Nanobody recognition of a Rubinisphaera molybdopterin-dependent oxidoreductase

Target, possibly a single domain of the enzyme: MALTITTSDGQSALFDHAALCAFPADCQIEDVSRLFPRRKGRGLRLACLIDSLLSADETIEEVTLKSSSDDFEKRIAYELIADQAVLVYELHGQPLPESAGGPFRLLVPGTTVCGSAELDHCVNVKFLDRIELRLASQTS

Starting nanobody: QVQLQESGGGLVQPGGSLRLSCAASGTLASINLLGWYRQAPGKERELVASINIYGVSLYAESVEGRFTISRDNVKNTLYLQMNSLKPEDTAMYYCRDETGLSWGQGTQVTVSS

The two are predicted to dock like this:
């Protein structure tokens, strides 16, 4: 099971569990209940994940968060979630189980009811399998 | 500033294979993101593939399944294995340190019958 990340300039990358585990400790949240009291598992700061794929001269305007199994997507300005979003990918040393919204789940704190705003609870996507990145400077 | 030197370009027939190498002056293993770009005559330089320090690779859709980026930290070298080459792959190929934004000098790949 892998998370697919694509860019608006036609690039694609796959992150499996091992790749997510390899990120440095500063990017990892060993127990997400510290930030999300009703959630469990190990998480990775979304900014670390995305920055690992970007050249120093690239910036992200917008992300689209997708769950293919639910036929669901949420589009949002990246700056609204960049500093706080956590990708939960592991529980008890194993990939995040489906019963916990796995294999990947995005959590963002302090959101309003889904459907009420651009930054709302809809960004807490369960069964996340794809993130589409819209790069800022697409013209040549 | 890391210095980069590409090699391994040449003339190859359609369907053929070629492996490009990029030697780095600094320690390759400490570079967070490395890329291969190409520029065909009259076109803009485009990203072909990149590989981050964690071993995750990003590919342009036009080369996915045919090209493989890799790094060898023992030999301090970045590679691009190019299989099933097509005439539209003809270009000058450059490696790039995506953190320091430095370029190599380039190596020409020509795919022609």
């Amino acid at each position: 099971m892998a998370l697919t990340i694509t860019t608006s300039d036609g690039q694609s990358a796959l992150f499996d569990h091992a790749a997510l585990c390899a990120f440095p400790a500063d990017c990892q949240i060993e127990d997400v209940s510290r930030l999300f009291p009703r959630r469990k598992g190990r998480g990775l700061r979304l900014a670390c994940l995305i920055d690992s794929l970007l050249s120093a001269d690239e910036t992200i305007e917008e992300v689209t968060l997708k769950s293919s199994s639910d036929d669901f997507e949420k589009r949002i300005a990246y700056e609204l979630i960049a500093d706080q979003a956590v990708l939960v990918y592991e529980l008890h040393g194993q990939p995040l189980p489906e019963s916990a919204g796995g294999p990947f789940r995005l959590l963002v704190p302090g959101t309003t009811v889904c459907g009420s705003a651009e930054l709302d609870h809809c960004v807490n996507v369960k069964f996340l399998d794809r993130i589409e990145l819209r790069l800022a400077s697409q013209t040549s | 500033q890391v210095q980069l030197q590409e090699s391994g370009g040449g003339l190859v027939q359609p369907g053929g294979s070629l492996r490009l190498s990029c030697a780095a002056s600094g320690t390759l293993a400490s570079i967070n993101l490395l890329g291969w770009y190409r520029q065909a005559p009259g076109k803009e330089r485009e990203l072909v593939a990149s590989i981050n320090i964690y071993g995750v690779s990003l590919y342009a859709e036009s080369v996915e399944g045919r090209f493989t980026i890799s790094r060898d930290n023992v030999k301090n070298t970045l590679y691009l294995q190019m299989n099933s080459l097509k005439p539209e792959d003809t270009a000058m190929y450059y490696c790039r340190d995506e953190t320091g934004l430095s370029w190599g000098q380039g190596t020409q790949v020509t795919v022609s019958s």

The site comprised the target's Q11–F15 strand, helical residues A19, A22 and D51–L53, and loop residues F23, P24 and L54–D57. The binder's CDR2 and nearby framework lay along the strand, with CDR2 also reaching target S52 and A22–P24. CDR1 met target L53 and L54, and CDR3 met target S55–D57. Numbering is sequential along each chain and follows no antibody scheme. All structures and outcomes came from comparing computed models, and none was measured.

Mutant 1. Introducing S30D+L58M+E98N improved predicted binding, and the mutant became the running best. In CDR2, M58 kept leucine's contacts with target Q11–A13 and also reached target L53, plausibly because methionine is longer and more flexible. In CDR3, N98 lost a side-chain hydrogen bond to target S55 but retained the backbone bonds to S55 and A56. Binder position 30 made no steady contact either way. The individual contributions were not separated.

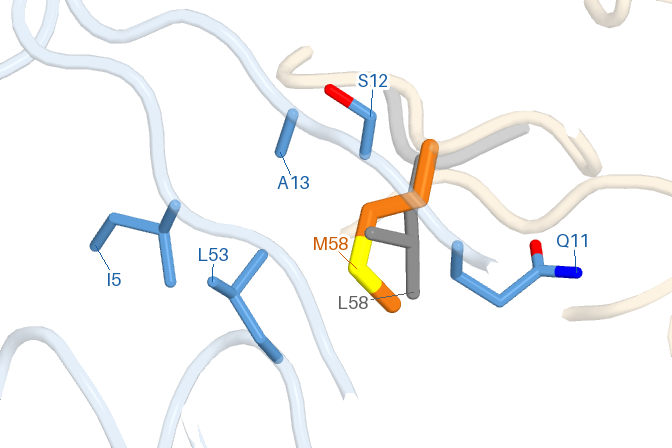
L58M beside target I5, Q11–A13 and L53, with the old side chain gray, the new one orange and target residues blue. These views use one predicted model apiece and draw its polar contacts as dashes; the text counts only contacts that most of the models share.

Mutant 2. For L33A+S57R+Y59K, the prediction was a large setback. In CDR1, alanine lost the packing of L33 against target L53 and L54, and this missing hydrophobic contact was the likeliest cause. In CDR2, R57 only grazed the target strand, as serine had, and K59 preserved the main-chain hydrogen bond to target S12.

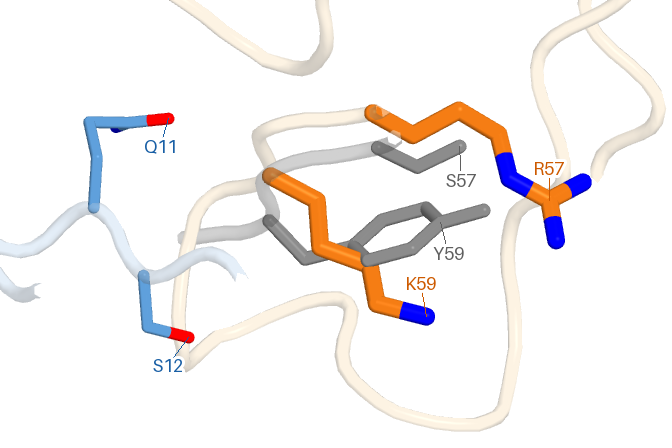
Y59K and S57R beside target Q11 and S12.

Mutant 3. The binder carrying N32P+N52L+G100R fell far below the running best in predicted binding. It could not be placed reliably on the target. Binder N52 had hydrogen-bonded to target S52, which a leucine side chain cannot do. N32 and G100 had made little or no contact, although proline and arginine might have altered the shapes of CDR1 and CDR3.

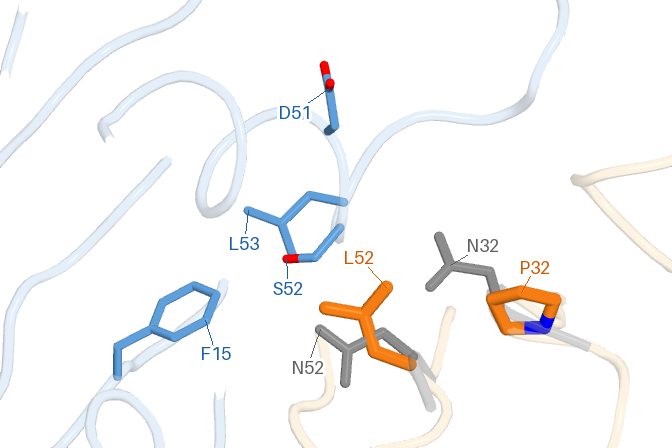
N52L and N32P, laid onto the running best's pose, with target F15 and D51–L53.

Mutant 4. Under L33K+M58L, predicted binding was much worse. Binder K33 hydrogen-bonded to the backbone of target D51 and L54 and lay against S52 and L54. However, positions 33 and 58 both lost target L53, and framework L47 lost its backbone bond to target Q11. The new polar bonds apparently did not compensate for these losses.

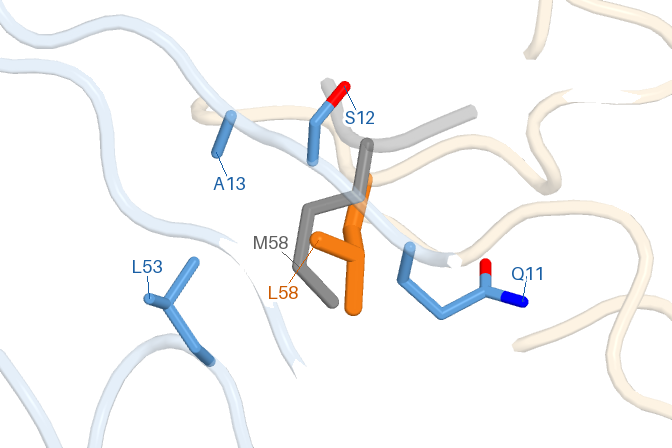
M58L beside target Q11–A13 and L53.

Mutant 5. Y54G+Y59G made predicted binding much weaker. In CDR2, the ring of Y54 had covered target F23, P24 and S52, whereas glycine merely brushed S55. Binder G59 lost the bond to target S12, the pose shifted, and binder L47 and M58 left target Q11. Two glycines probably cost both contact surface and backbone rigidity.

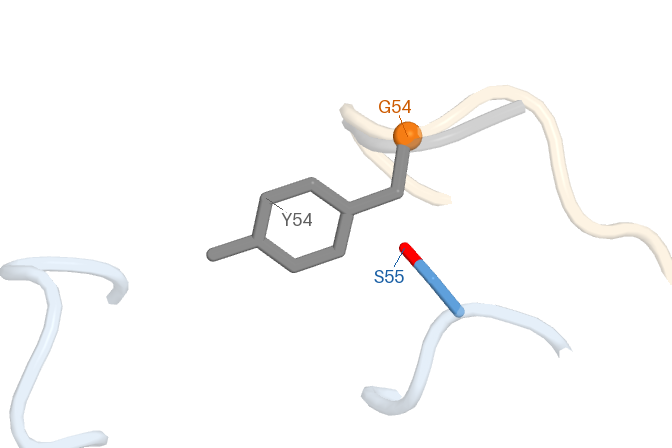
Y54G near target S55, with the earlier binder laid onto the mutant's pose.

Mutant 6. With V56F+S57T+N98P, the binder was predicted to bind far more weakly than the running best. No dependable complex emerged. In CDR2, V56 had rested on target F15, where phenylalanine may have been too bulky. Proline lacks an amide hydrogen and restricts the main chain, so P98 could have disturbed the backbone bonds to target S55 and A56.

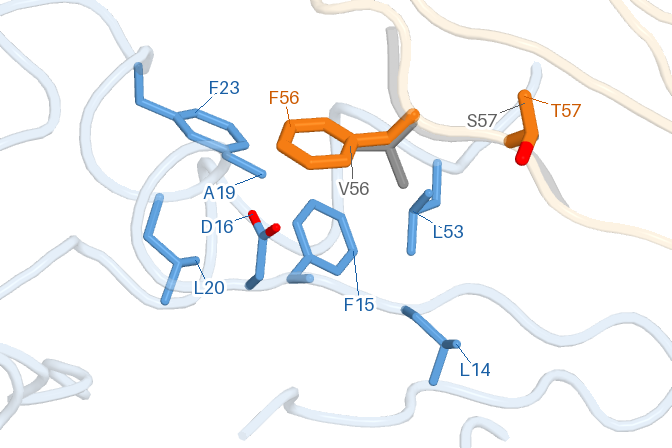
V56F and S57T, laid onto the running best's pose, with target L14–D16, A19, L20, F23 and L53.

Mutant 7. Introducing L28I+Y59L improved predicted binding, and both substitutions passed into the running best. Position 28 in CDR1 had no steady contact before or after, and binder L59 made the same main-chain bond to target S12 as tyrosine. These contacts did not explain the gain.

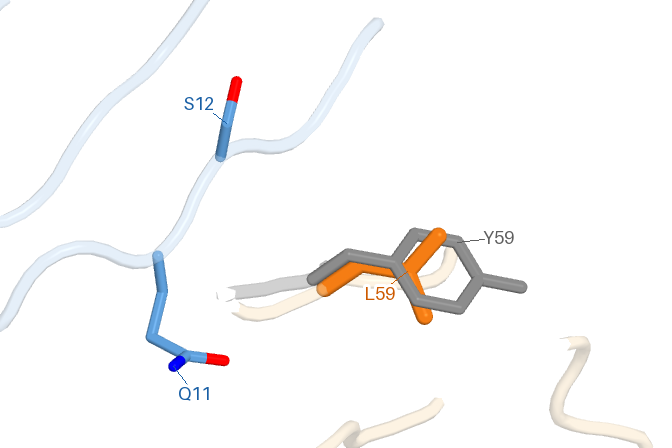
Y59L beside target Q11 and S12.

Mutant 8. The prediction for N52L+L59W+T99P was a large setback. The model gave no trustworthy pose. The amide of binder N52 had bonded to both the backbone and side chain of target S52, and leucine again removed that capacity. Tryptophan added bulk beside the target strand, and proline may have constrained CDR3 where T99 had skimmed target A56.

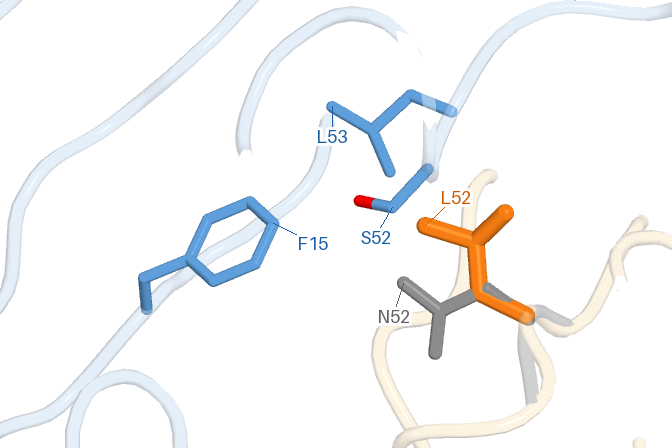
N52L, laid onto the running best's pose, with target F15, S52 and L53.

Mutant 9. The binder carrying Y54N+L59F+L101Y greatly underperformed the running best in predicted binding. Its placement was uncertain. Asparagine offered a small polar group to the nonpolar target F23 and P24, a plausible mismatch. Larger rings also replaced L59, beside target S12, and CDR3 L101, which had lain against target A56 and D57.

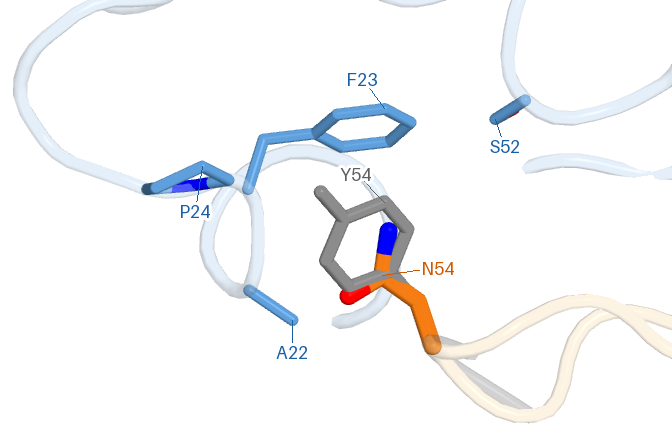
Y54N, laid onto the running best's pose, with target A22–P24 and S52.

Mutant 10. Under Y54R+R96T+L101F, modelled binding was far worse. Again no reliable pose was found. In CDR3, R96 had formed a salt bridge with target D57 and a hydrogen bond with S55, and threonine was short and uncharged. Binder R54 brought a charge to the nonpolar patch at target F23, while F101 replaced the leucine beside target A56. Any of these could have contributed.

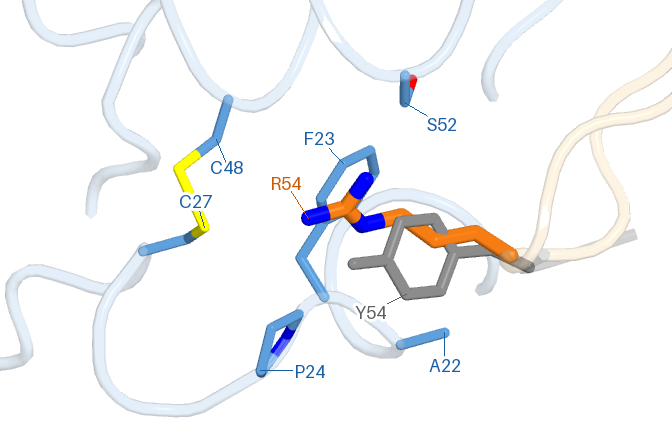
Y54R, laid onto the running best's pose, with target A22–P24, C27, C48 and S52.

Mutant 11. L33I+S57A+L101Y made predicted binding much weaker. Binder I33 packed against target L53 and L54, and A57 remained marginal. The visible damage lay in CDR3: Y101 lost target A56 and only grazed D57, R96 lost its salt bridge and hydrogen bond, and N98 lost its bond to target S55. The aromatic ring may have unseated the loop.

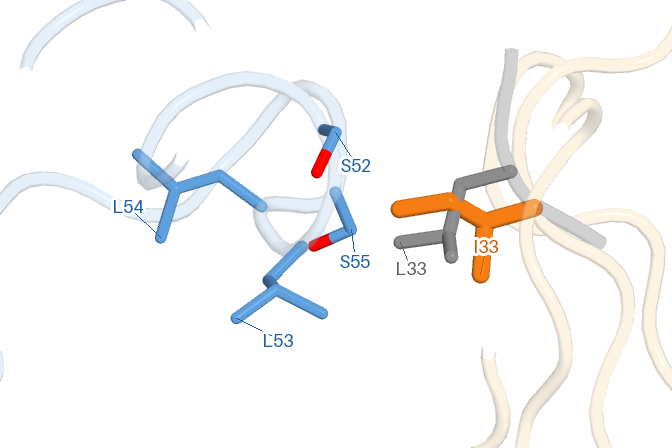
L33I beside target S52–S55.

Mutant 12. With N52H+M58D+N98I, the binder was expected to bind far more weakly than the running best. It had no well-defined placement. Binder M58 had packed against target T7, Q11–A13 and L53, a setting where a short, charged aspartate would probably be costly to bury. H52 may not have reproduced asparagine's bonds to target S52, and branched I98 may have strained the backbone next to target S55.

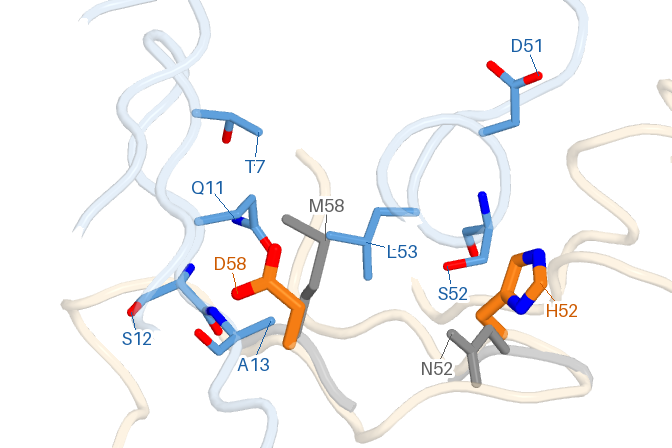
M58D and N52H, laid onto the running best's pose, with target T7, Q11–A13 and D51–L53.

Mutant 13. Introducing N32L+V56K+M58Y brought a steep decline in predicted binding. The nanobody adopted a different pose. Binder K56 left target F15 for a salt bridge with D51, Y58 moved to target P24 and S52, and the formerly peripheral residue 32 took over target Q11, S12 and L53. Lysine and tyrosine presumably fitted the original CDR2 seat poorly.

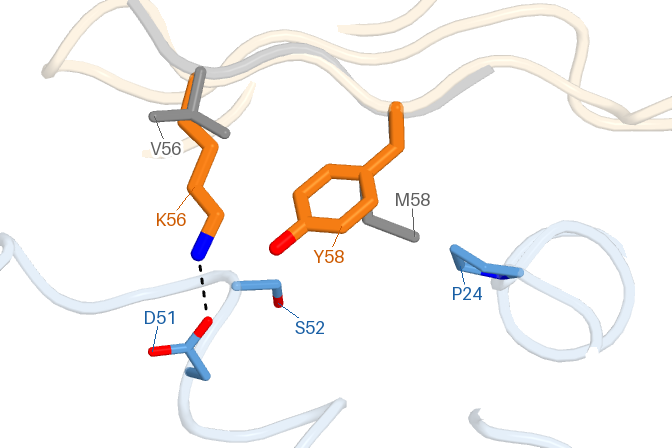
M58Y and V56K with target P24, D51 and S52, the earlier binder laid onto the mutant's pose.

Mutant 14. For N32Q+N52T+V56A, the computed result was a large setback. Binder T52 still touched target S52 but made neither of asparagine's hydrogen bonds. A56 in the binder kept contact with target F15, and Q32 stayed peripheral. The lost bonds were the clearest explanation, although alanine's smaller surface may also have mattered.

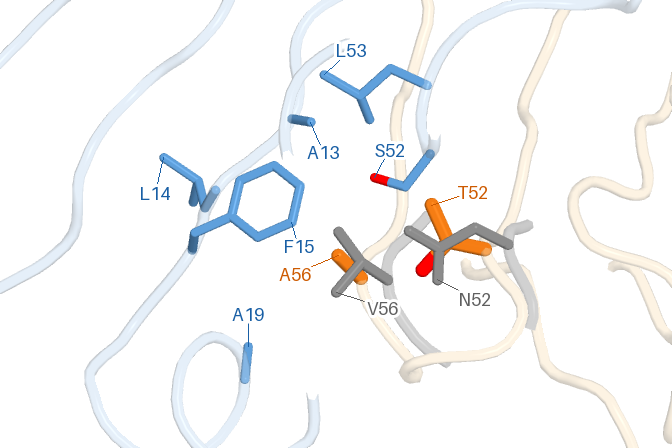
N52T and V56A beside target A13–F15, A19, S52 and L53.

Mutant 15. The binder carrying N32T+Y54V+L59Y outperformed the running best in predicted binding and replaced it. Binder V54 gave up target P24 and S52 but packed against F15, A22 and F23, while T32 now rested on target S52. Binder L33 gained target L53, and V56 gained target A13. The restored Y59 bonded through its backbone to target Q11 instead of S12, and framework L47 and E61 lost their bonds to target Q11 and G10. Better nonpolar packing seemed to outweigh those losses, though no substitution was tested alone.

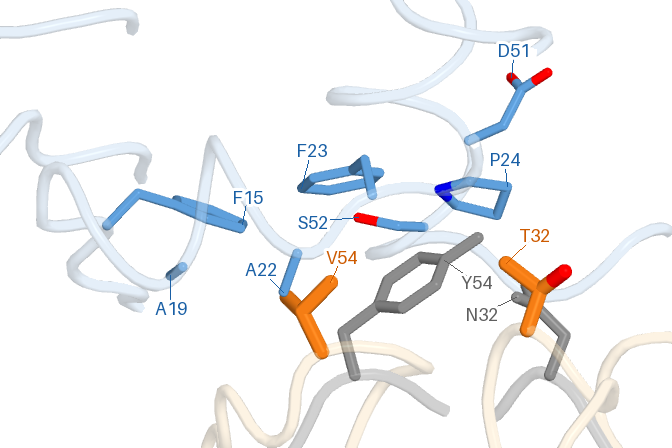
Y54V and N32T beside target F15, A19, A22–P24, D51 and S52.

Mutant 16. Under R96Y+T99S, predicted binding was much worse. Binder Y96 lost the salt bridge to target D57 and the hydrogen bond to S55. In turn, N98 lost its bond to target S55, and L101 left target D57. Since binder T99 had only brushed target A56, arginine was the more probable anchor of CDR3.

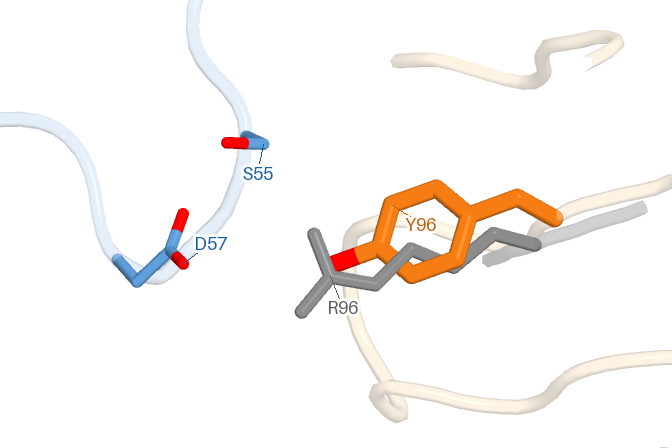
R96Y beside target S55 and D57.

Mutant 17. L33V+V56Y+N98Y made predicted binding far weaker. No credible pose was obtained. Valine shortened the binder's reach toward target L53 and L54, while the tyrosines may have crowded target F15 and the S55–A56 loop.

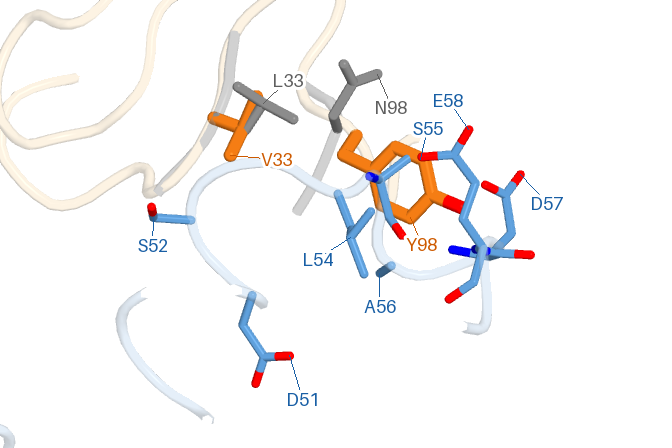
N98Y and L33V, laid onto the running best's pose, with target D51, S52 and L54–E58.

The best design overall was mutant 15, which carried L28I+S30D+N32T+Y54V+L58M+E98N relative to the start. Its modelled interface was confident, and its predicted binding was far better than that of the starting nanobody.

Final nanobody: QVQLQESGGGLVQPGGSLRLSCAASGTIADITLLGWYRQAPGKERELVASINIVGVSMYAESVEGRFTISRDNVKNTLYLQMNSLKPEDTAMYYCRDNTGLSWGQGTQVTVSS

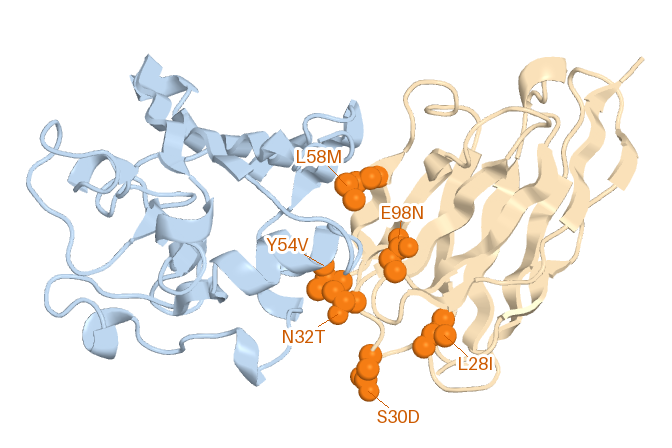
The final complex, with the target pale blue, the binder pale orange and side chains differing from the start as orange spheres.

Because substitutions always came in groups, preferences at single positions remain inferences. The predictions favored nonpolar side chains of moderate size over the target's hydrophobic surface: binder L33 on target L53 and L54, V54 on F15, A22 and F23, V56 on A13 and F15, and M58 between the strand and L53. They also favored two polar anchors, binder N52 bonded to target S52, and binder R96 paired with target D57 and S55. Binder T32 against target S52, N98 with its backbone bonded to target S55 and A56, and L101 against target A56 and D57 completed the fit. Binder position 59 bonded through its main chain, and both leucine and tyrosine appeared in improved designs.

The predictions argued against replacing binder N52 or R96, shrinking L33, putting glycine at 54, placing charges at 33, 54, 56 or 58, and adding aromatic rings at 56, 58, 98 or 101. Every mutant with a new proline in a CDR also fared poorly. New hydrogen bonds or salt bridges did not rescue predicted binding in mutants that gave up hydrophobic packing.